Student: The target is bacterial ribosome-recycling factor, with this sequence: MDTSVISLKMQKVVDSVMADISGIRTGRATPSLVENIMVPAYGGTQMMRVLEVASITAPDTTMLVISPWDKSIIGDIRKGILEANMGMNPSIDGEVIRISFPPLTTEDREKYVKLLSQKLENGKVMIRSVRADEMHDIKKSSEDKIITEDEKKDAESKIQELTDLYIGKIETLGESKKQELLTI

The starting design is a 72-residue minibinder: SEDAMLRPRVSRMLYAMHRNYEGVERELQYMKENLDDPEVQRKLYEFFEKYGHLPEDELVRRFLEFVRELMQ

The two are predicted to dock like this:
Amino acid sequence: MDTSVISLKMQKVVDSVMADISGIRTGRATPSLVENIMVPAYGGTQMMRVLEVASITAPDTTMLVISPWDKSIIGDIRKGILEANMGMNPSIDGEVIRISFPPLTTEDREKYVKLLSQKLENGKVMIRSVRADEMHDIKKSSEDKIITEDEKKDAESKIQELTDLYIGKIETLGESKKQELLTI
Amino acid sequence: SEDAMLRPRVSRMLYAMHRNYEGVERELQYMKENLDDPEVQRKLYEFFEKYGHLPEDELVRRFLEFVRELMQ
Repeated sequence: MDTSVISLKMQKVVDSVMADISGIRTGRATPSLVENIMVPAYGGTQMMRVLEVASITAPDTTMLVISPWDKSIIGDIRKGILEANMGMNPSIDGEVIRISFPPLTTEDREKYVKLLSQKLENGKVMIRSVRADEMHDIKKSSEDKIITEDEKKDAESKIQELTDLYIGKIETLGESKKQELLTI
Repeated sequence: SEDAMLRPRVSRMLYAMHRNYEGVERELQYMKENLDDPEVQRKLYEFFEKYGHLPEDELVRRFLEFVRELMQ
């Protein structure tokens, strides 16, 4: 059985979960929040990461400061961050961009932990749906005598192993994000 | 056109300097303050004409030396 197609399908689910939970803001300002945002540098002639065009610092847990190497594109950088639509409000202050991250209340943190749990469970349901589709295909192949009973059992075992692996990947993503939400 | 090519290259060099070297804050600041100076731009253009083909590690090293010479 070629498991590479199944692994690719399950990895797409994990990638979707990662993207989905990345939109849950933490209360902690870290450079990773903006580093990989693509900005339309030099009037949009070059799409560059914030990391490439500026130094990024966090003077405290509530603020990021973005200092462009070339101050002529500070407007382009701000525009790119706004267009990323991640709930950030970058403000130009002289030659730097400041982004405020007000502290989350206990109520906010509880709400976001609950939202995170829901998104993770949806991802696991999607992994189990991939498993169900593949189990159906295996059953059909066995009924059509394309594979033996031993080949069916081996295929089912491999699909379950992949399912457990990719559910584990989702759980790891969730624990990492939960730690970010609970860190002040 | 040529100016459009120079500034992105300088930004990438400053990023590489920042990533690869410690104690270069003064060099980084100098470039931030002087990138708009036409004489600095001319020297930068000449630098990339002469060395722009080099592998990144070597190019960044020479760029740091070049900035230090500008600062004299």

How does it sit on the target?

Tutor: The structures and outcomes here are all computed, so treat them as plausible estimates and not as measurements. The binder's first two helices gather around Trp69, in a target loop, touching it with Leu14, His18, Leu28 and Lys32. Lys32 also hydrogen-bonds to target Ser67. Binder Arg7 lies against target Tyr42 and forms a salt bridge with target Asp70, which also has the binder's Leu35 against it and the binder's like-charged Asp36 nearby.

Along the first helix, Pro8 meets target Tyr42 and Gln46, and Ser11 hydrogen-bonds to that tyrosine. Arg12 hydrogen-bonds to target Gln46 and touches Met48, while Tyr15 rests on target Leu51 and Glu52.

Student: What happens when the binder carries p.Arg7Leu/p.Leu28Ile?

Tutor: It ranks far worse than the parent, meaning the best design so far, here the starting one. Leucine cannot keep Arg7's salt bridge to target Asp70, and isoleucine changes the shape offered to target Trp69. No reliable pose emerges, and this variant alone cannot separate the two mutations.

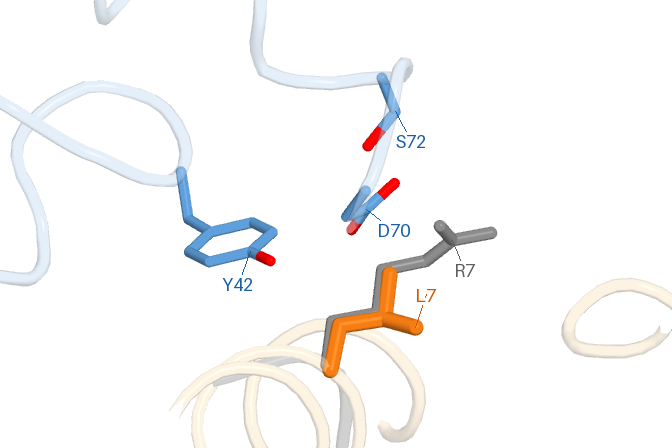
The p.Arg7Leu site with target Tyr42, Asp70 and Ser72, showing the old side chain in gray, the new in orange and target residues in blue. Here and below, any dashes link polar atoms that lie close in one sampled model; some don't hold up in repeat predictions, and the text doesn't count them.

Student: What about p.Ala4Val?

Tutor: The ranking is essentially unchanged, so the parent stays. Ala4, early in the first helix, only grazes target Gln46, and valine finds no lasting contact.

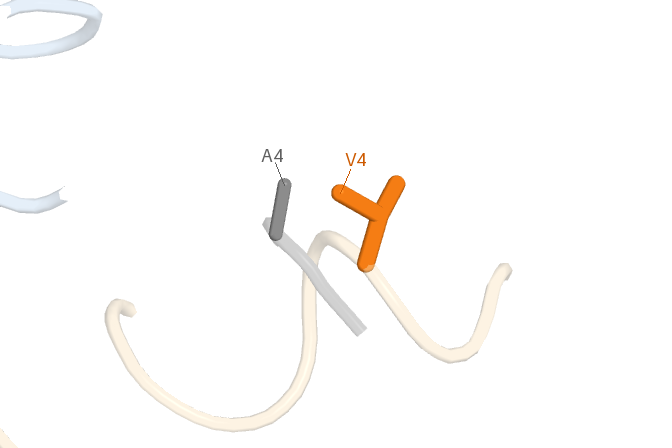
The p.Ala4Val site, with no target residue near enough to draw.

Student: How does p.Lys32Glu/p.Leu35Phe fare?

Tutor: It is expected to be a much weaker binder, and its placement is uncertain. Glutamate reverses the charge of the side chain that meets target Ser67 and Trp69, while phenylalanine adds bulk to the binder loop beside target Asp70. Either could be responsible.

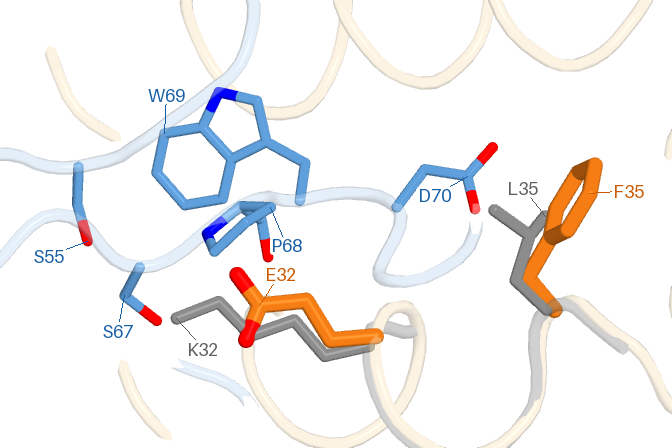
The p.Lys32Glu/p.Leu35Phe variant laid onto the parent's pose, with target Ser67, Trp69 and Asp70.

Student: And p.Leu14Phe/p.Tyr15Leu?

Tutor: This pair ranks far worse. In the parent, Leu14 touches target Trp69 and Tyr15 covers target Leu51 and Glu52. Enlarging one and shrinking the other may spoil the first helix's fit, but there is no dependable pose to confirm that.

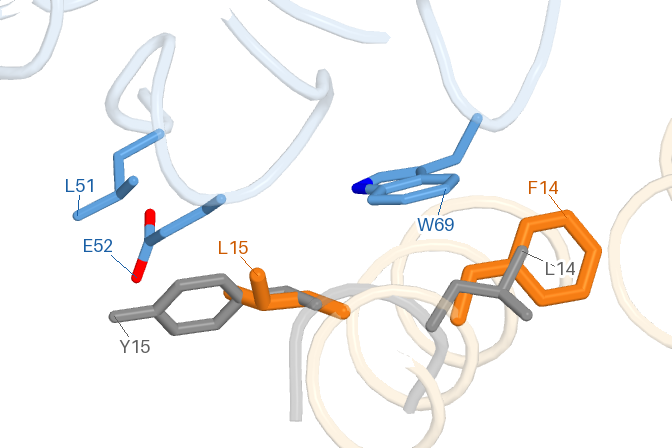
The p.Leu14Phe/p.Tyr15Leu sites with target Leu51, Glu52 and Trp69.

Student: What does p.Leu28Phe do by itself?

Tutor: Much weaker binding is predicted, with no clear docking position. Leu28 reaches from the second helix to target Trp69. Aromatic rings can stack well, but a rigid phenyl ring may simply not fit among the side chains already around this tryptophan.

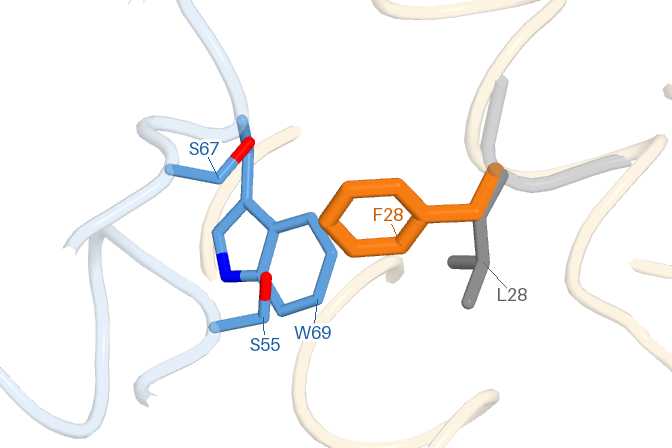
The p.Leu28Phe variant laid onto the parent's pose, with target Ser55, Ser67 and Trp69.

Student: How about p.Arg7Ala/p.Pro8Val?

Tutor: It ranks far worse and cannot be placed reliably. Both original residues lie against target Tyr42, and alanine has neither the reach nor the charge to pair with target Asp70. That is a plausible cause, though valine's share is unknown.

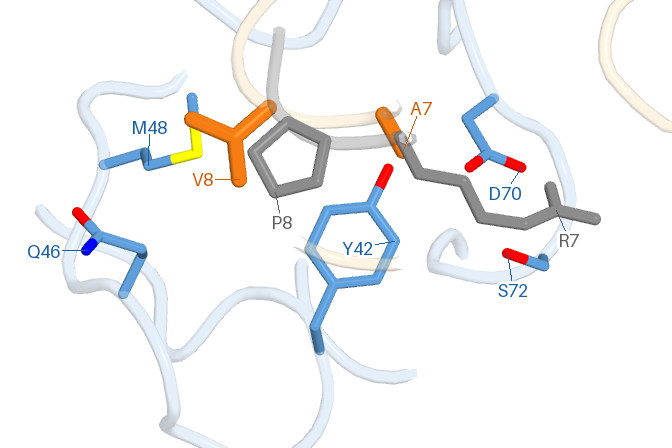
The p.Arg7Ala/p.Pro8Val sites with target Tyr42, Gln46 and Asp70.

Student: What comes of p.Arg7Trp?

Tutor: A much weaker binder is expected, and the pose is unresolved. Tryptophan offers plenty of surface for target Tyr42 but no positive charge for Asp70, which suggests that bulk cannot stand in for arginine.

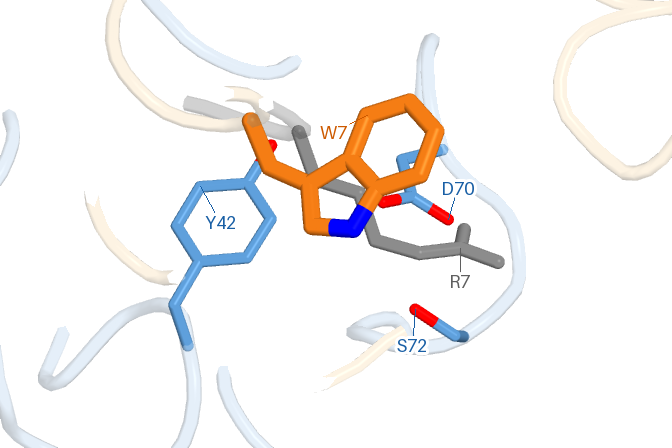
The p.Arg7Trp site with target Tyr42, Asp70 and Ser72.

Student: And p.Arg7Lys/p.Lys32His?

Tutor: That ranks far worse, without a trustworthy pose. Lysine keeps the charge facing target Asp70 but lacks arginine's flat, hydrogen-bonding guanidinium group. Histidine may fall short of target Ser67, which Lys32 reaches. Their effects cannot be told apart here.

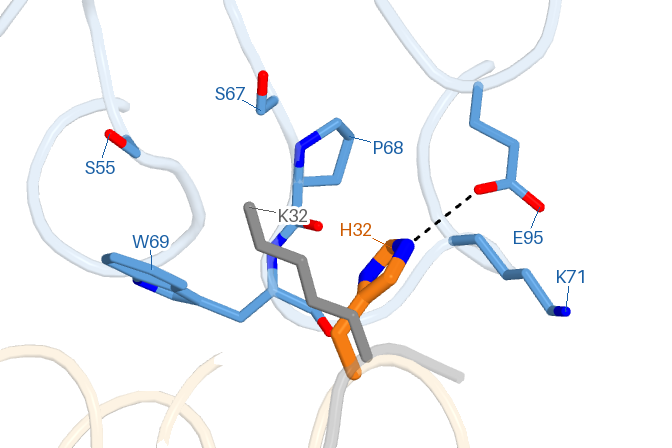
The p.Lys32His site with target residues including Ser55, Ser67 and Trp69.

Student: Where does p.Leu35Glu land?

Tutor: It ranks far worse than the parent. Leu35 rests against target Asp70, so glutamate would bring another negative charge to a spot already near binder Asp36. Repulsion may contribute, although the variant has no settled pose to inspect.

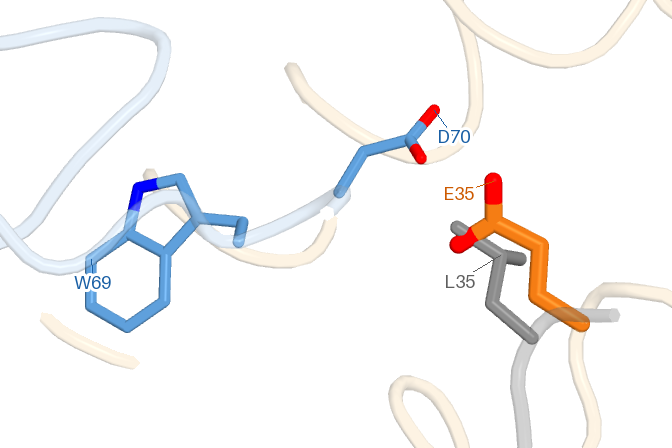
The p.Leu35Glu site with target Trp69 and Asp70.

Student: What about p.Arg7Pro/p.Leu28Phe?

Tutor: It is expected to bind much more weakly, and no convincing complex emerges. Proline removes the salt bridge to target Asp70 and may distort the first helix. The phenylalanine facing target Trp69 is already unfavorable alone, so proline's own cost is unclear.

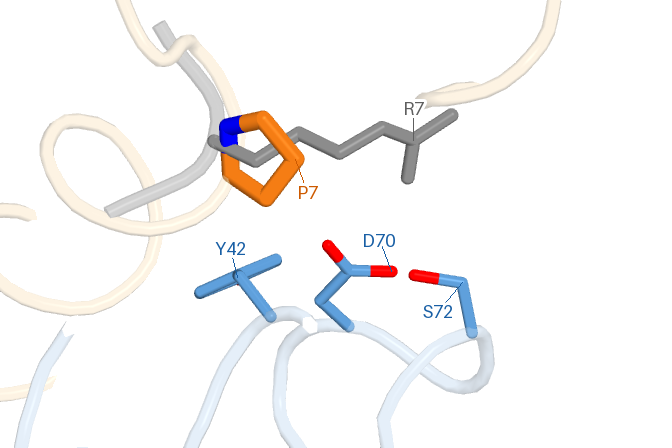
The p.Arg7Pro site laid onto the parent's pose, with target Tyr42, Asp70 and Ser72.

Student: How does p.Leu28Ile/p.Tyr45Arg do?

Tutor: It ranks better and becomes the parent. Ile28 touches target Trp69 as leucine does, and binder position 45, in the third helix, has no persistent target contact before or after. Elsewhere, binder Tyr15 gains contact with Trp69, while binder Arg12 lets go of target Gln46 and Met48. The fit around the tryptophan may improve, but the contacts do not clearly explain the gain or assign it to either mutation.

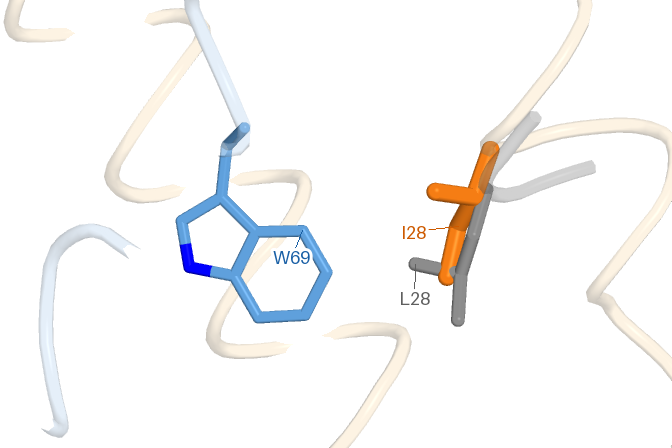
The p.Leu28Ile site with target Trp69.

Student: On that parent, what does p.Arg7Lys do?

Tutor: The variant ranks far worse. In this parent, Arg7 lies against target Tyr42, Asp70 and Ser72, with a backbone hydrogen bond to Tyr42, the salt bridge to Asp70 and a hydrogen bond to Ser72. Lysine yields no reliable pose, so charge alone seems insufficient, and arginine's reach and shape probably matter too.

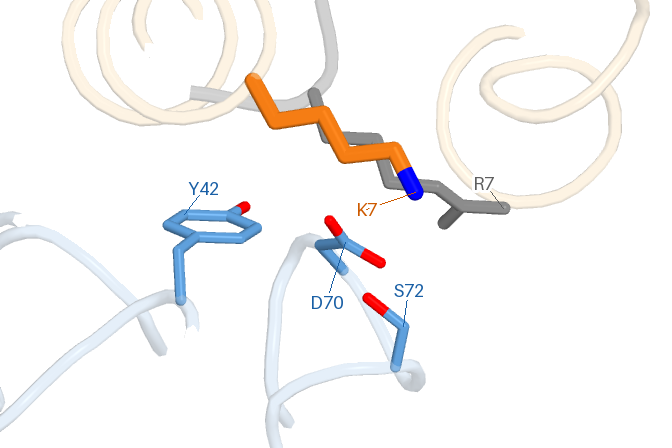
The p.Arg7Lys site with target Tyr42, Asp70 and Ser72.

Student: And p.Pro8Lys/p.Ser11Val?

Tutor: This is expected to be a stronger binder, and both mutations carry forward. Ser11 only brushes the target in the parent, whereas Val11 settles against target Val53 and Trp69. Lys8 keeps proline's contact with target Tyr42. Binder Ala4 now touches that tyrosine too, while Arg7 loses its backbone hydrogen bond to it. A small hydrophobic group suits valine's nonpolar neighbors, but replacing proline may also help the helix, so the credit stays with the pair.

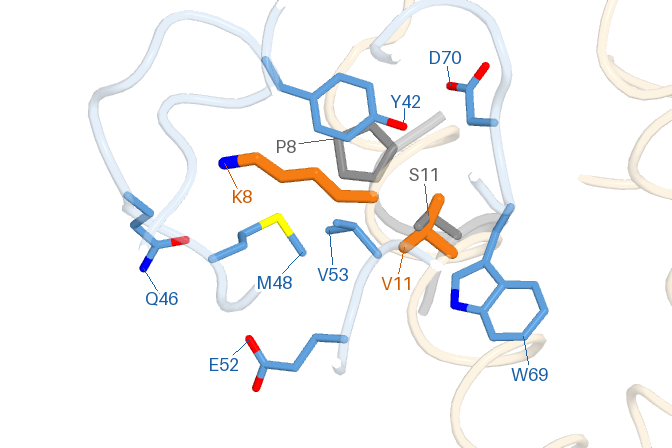
The p.Pro8Lys/p.Ser11Val sites with target residues including Tyr42, Val53 and Trp69.

Student: What happens with p.Arg7His/p.Ile28Thr?

Tutor: It ranks far worse, with its position on the target uncertain. Histidine is shorter than arginine and mostly neutral, a poorer partner for target Asp70. Threonine puts a hydroxyl where isoleucine offers hydrocarbon to target Trp69. Either or both may hurt.

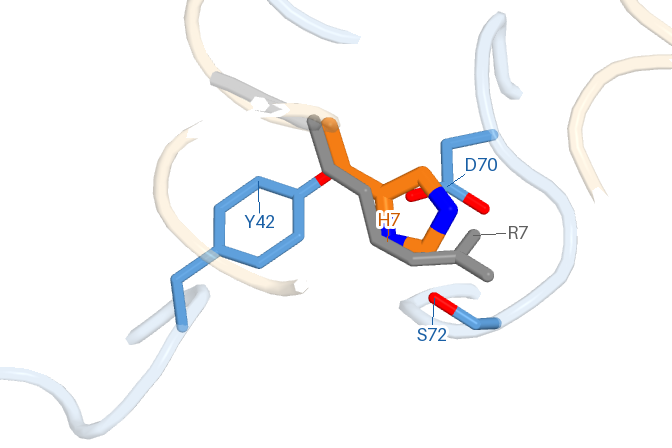
The p.Arg7His site laid onto the parent's pose, with target Tyr42, Asp70 and Ser72.

Student: How about p.Leu35Tyr?

Tutor: The prediction is a much weaker binder. Tyrosine loses leucine's contact with target Asp70 and finds no stable replacement, and a new hydrogen bond from binder Lys8 to target Gln46 evidently does not compensate. Together with the glutamate variant, this suggests that the loop position suits leucine's size as well as its neutrality.

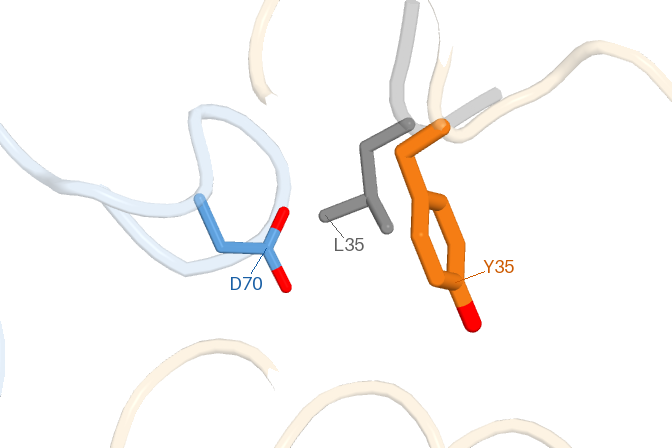
The p.Leu35Tyr site with target Asp70.

Student: What does p.Val11Tyr give?

Tutor: A variant that ranks far worse and has no dependable pose. Valine fits against target Val53 and Trp69, where a tyrosine ring probably needs more room than is available.

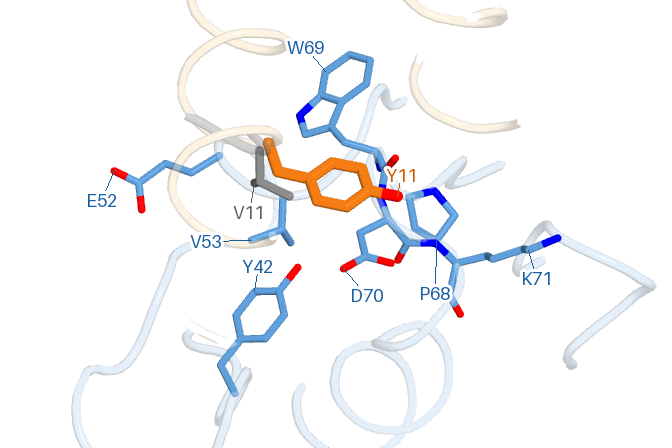
The p.Val11Tyr variant laid onto the parent's pose, with target residues including Tyr42, Val53 and Trp69.

Student: And p.Lys8Ile?

Tutor: It ranks better and takes over as the parent. Lys8 rests only on target Tyr42, while Ile8 keeps that contact and adds target Thr45, Gln46 and Met48. The branched hydrophobic side chain appears to cover this patch more fully than flexible, charged lysine.

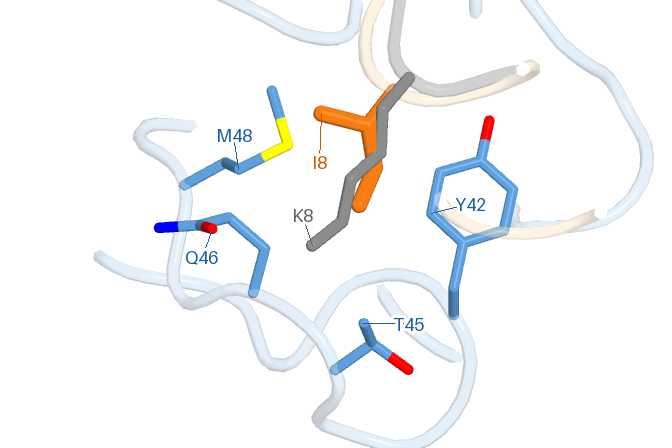
The p.Lys8Ile site with target Tyr42, Thr45, Gln46 and Met48.

Student: What about p.Arg7Ile?

Tutor: Much weaker binding is expected, so the parent stays. Arg7 touches target Tyr42 and forms the salt bridge with Asp70. Isoleucine touches both residues but cannot pair with the charge, which suggests that packing alone is not enough here.

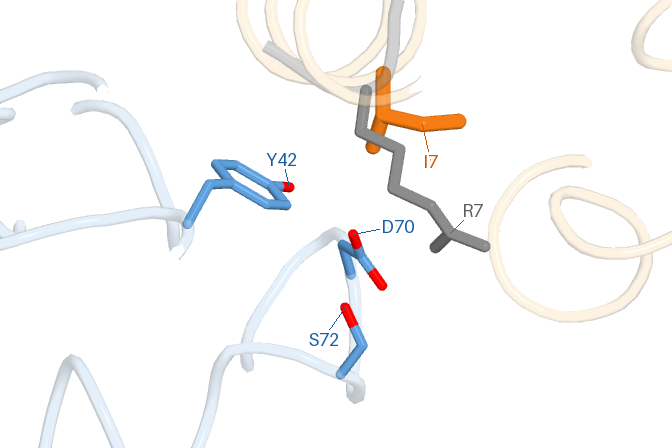
The p.Arg7Ile site with target Tyr42, Asp70 and Ser72.

Student: Which design is best overall?

Tutor: The one carrying p.Pro8Ile/p.Ser11Val/p.Leu28Ile/p.Tyr45Arg. It ranks far better than the start, and its interface is predicted with confidence.

Its sequence is: SEDAMLRIRVVRMLYAMHRNYEGVEREIQYMKENLDDPEVQRKLREFFEKYGHLPEDELVRRFLEFVRELMQ

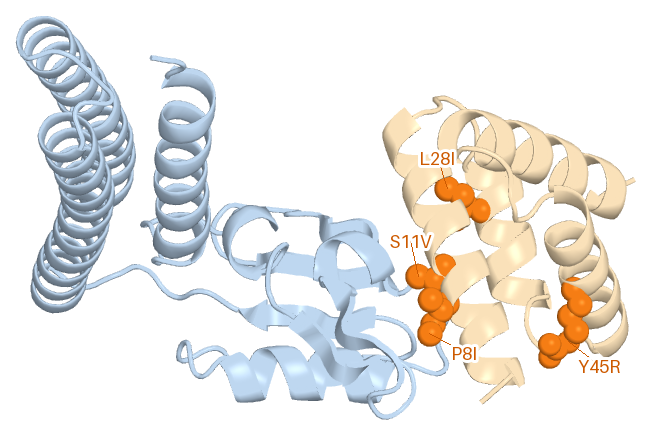
The whole final complex, with the target pale blue, the binder pale orange and side chains that differ from the start as orange spheres.

Student: So what does this target want from a binder?

Tutor: The predictions favor arginine at binder position 7, lying against target Tyr42 and paired with Asp70. Every variant replacing it ranks far worse, even with lysine. Beside it, they favor isoleucine at position 8 to cover target Tyr42, Thr45, Gln46 and Met48, with binder Ala4 at the edge of that patch.

Around target Trp69, they favor compact aliphatic side chains: binder Val11, which also meets target Val53, along with Leu14 and Ile28. Val11 and Ile28 each arrive with another mutation, so their individual benefits remain inferences. The best design also keeps His18 and Lys32 against the tryptophan, Lys32's hydrogen bond to target Ser67, Tyr15 on target Leu51 and Glu52, and Leu35 on target Asp70.

The predictions disfavor the aromatic replacements tried at binder positions 11, 28 and 35, and a negative charge at 35. On the whole, they favor keeping the arginine salt bridge and surrounding it with hydrophobic side chains small enough to fit.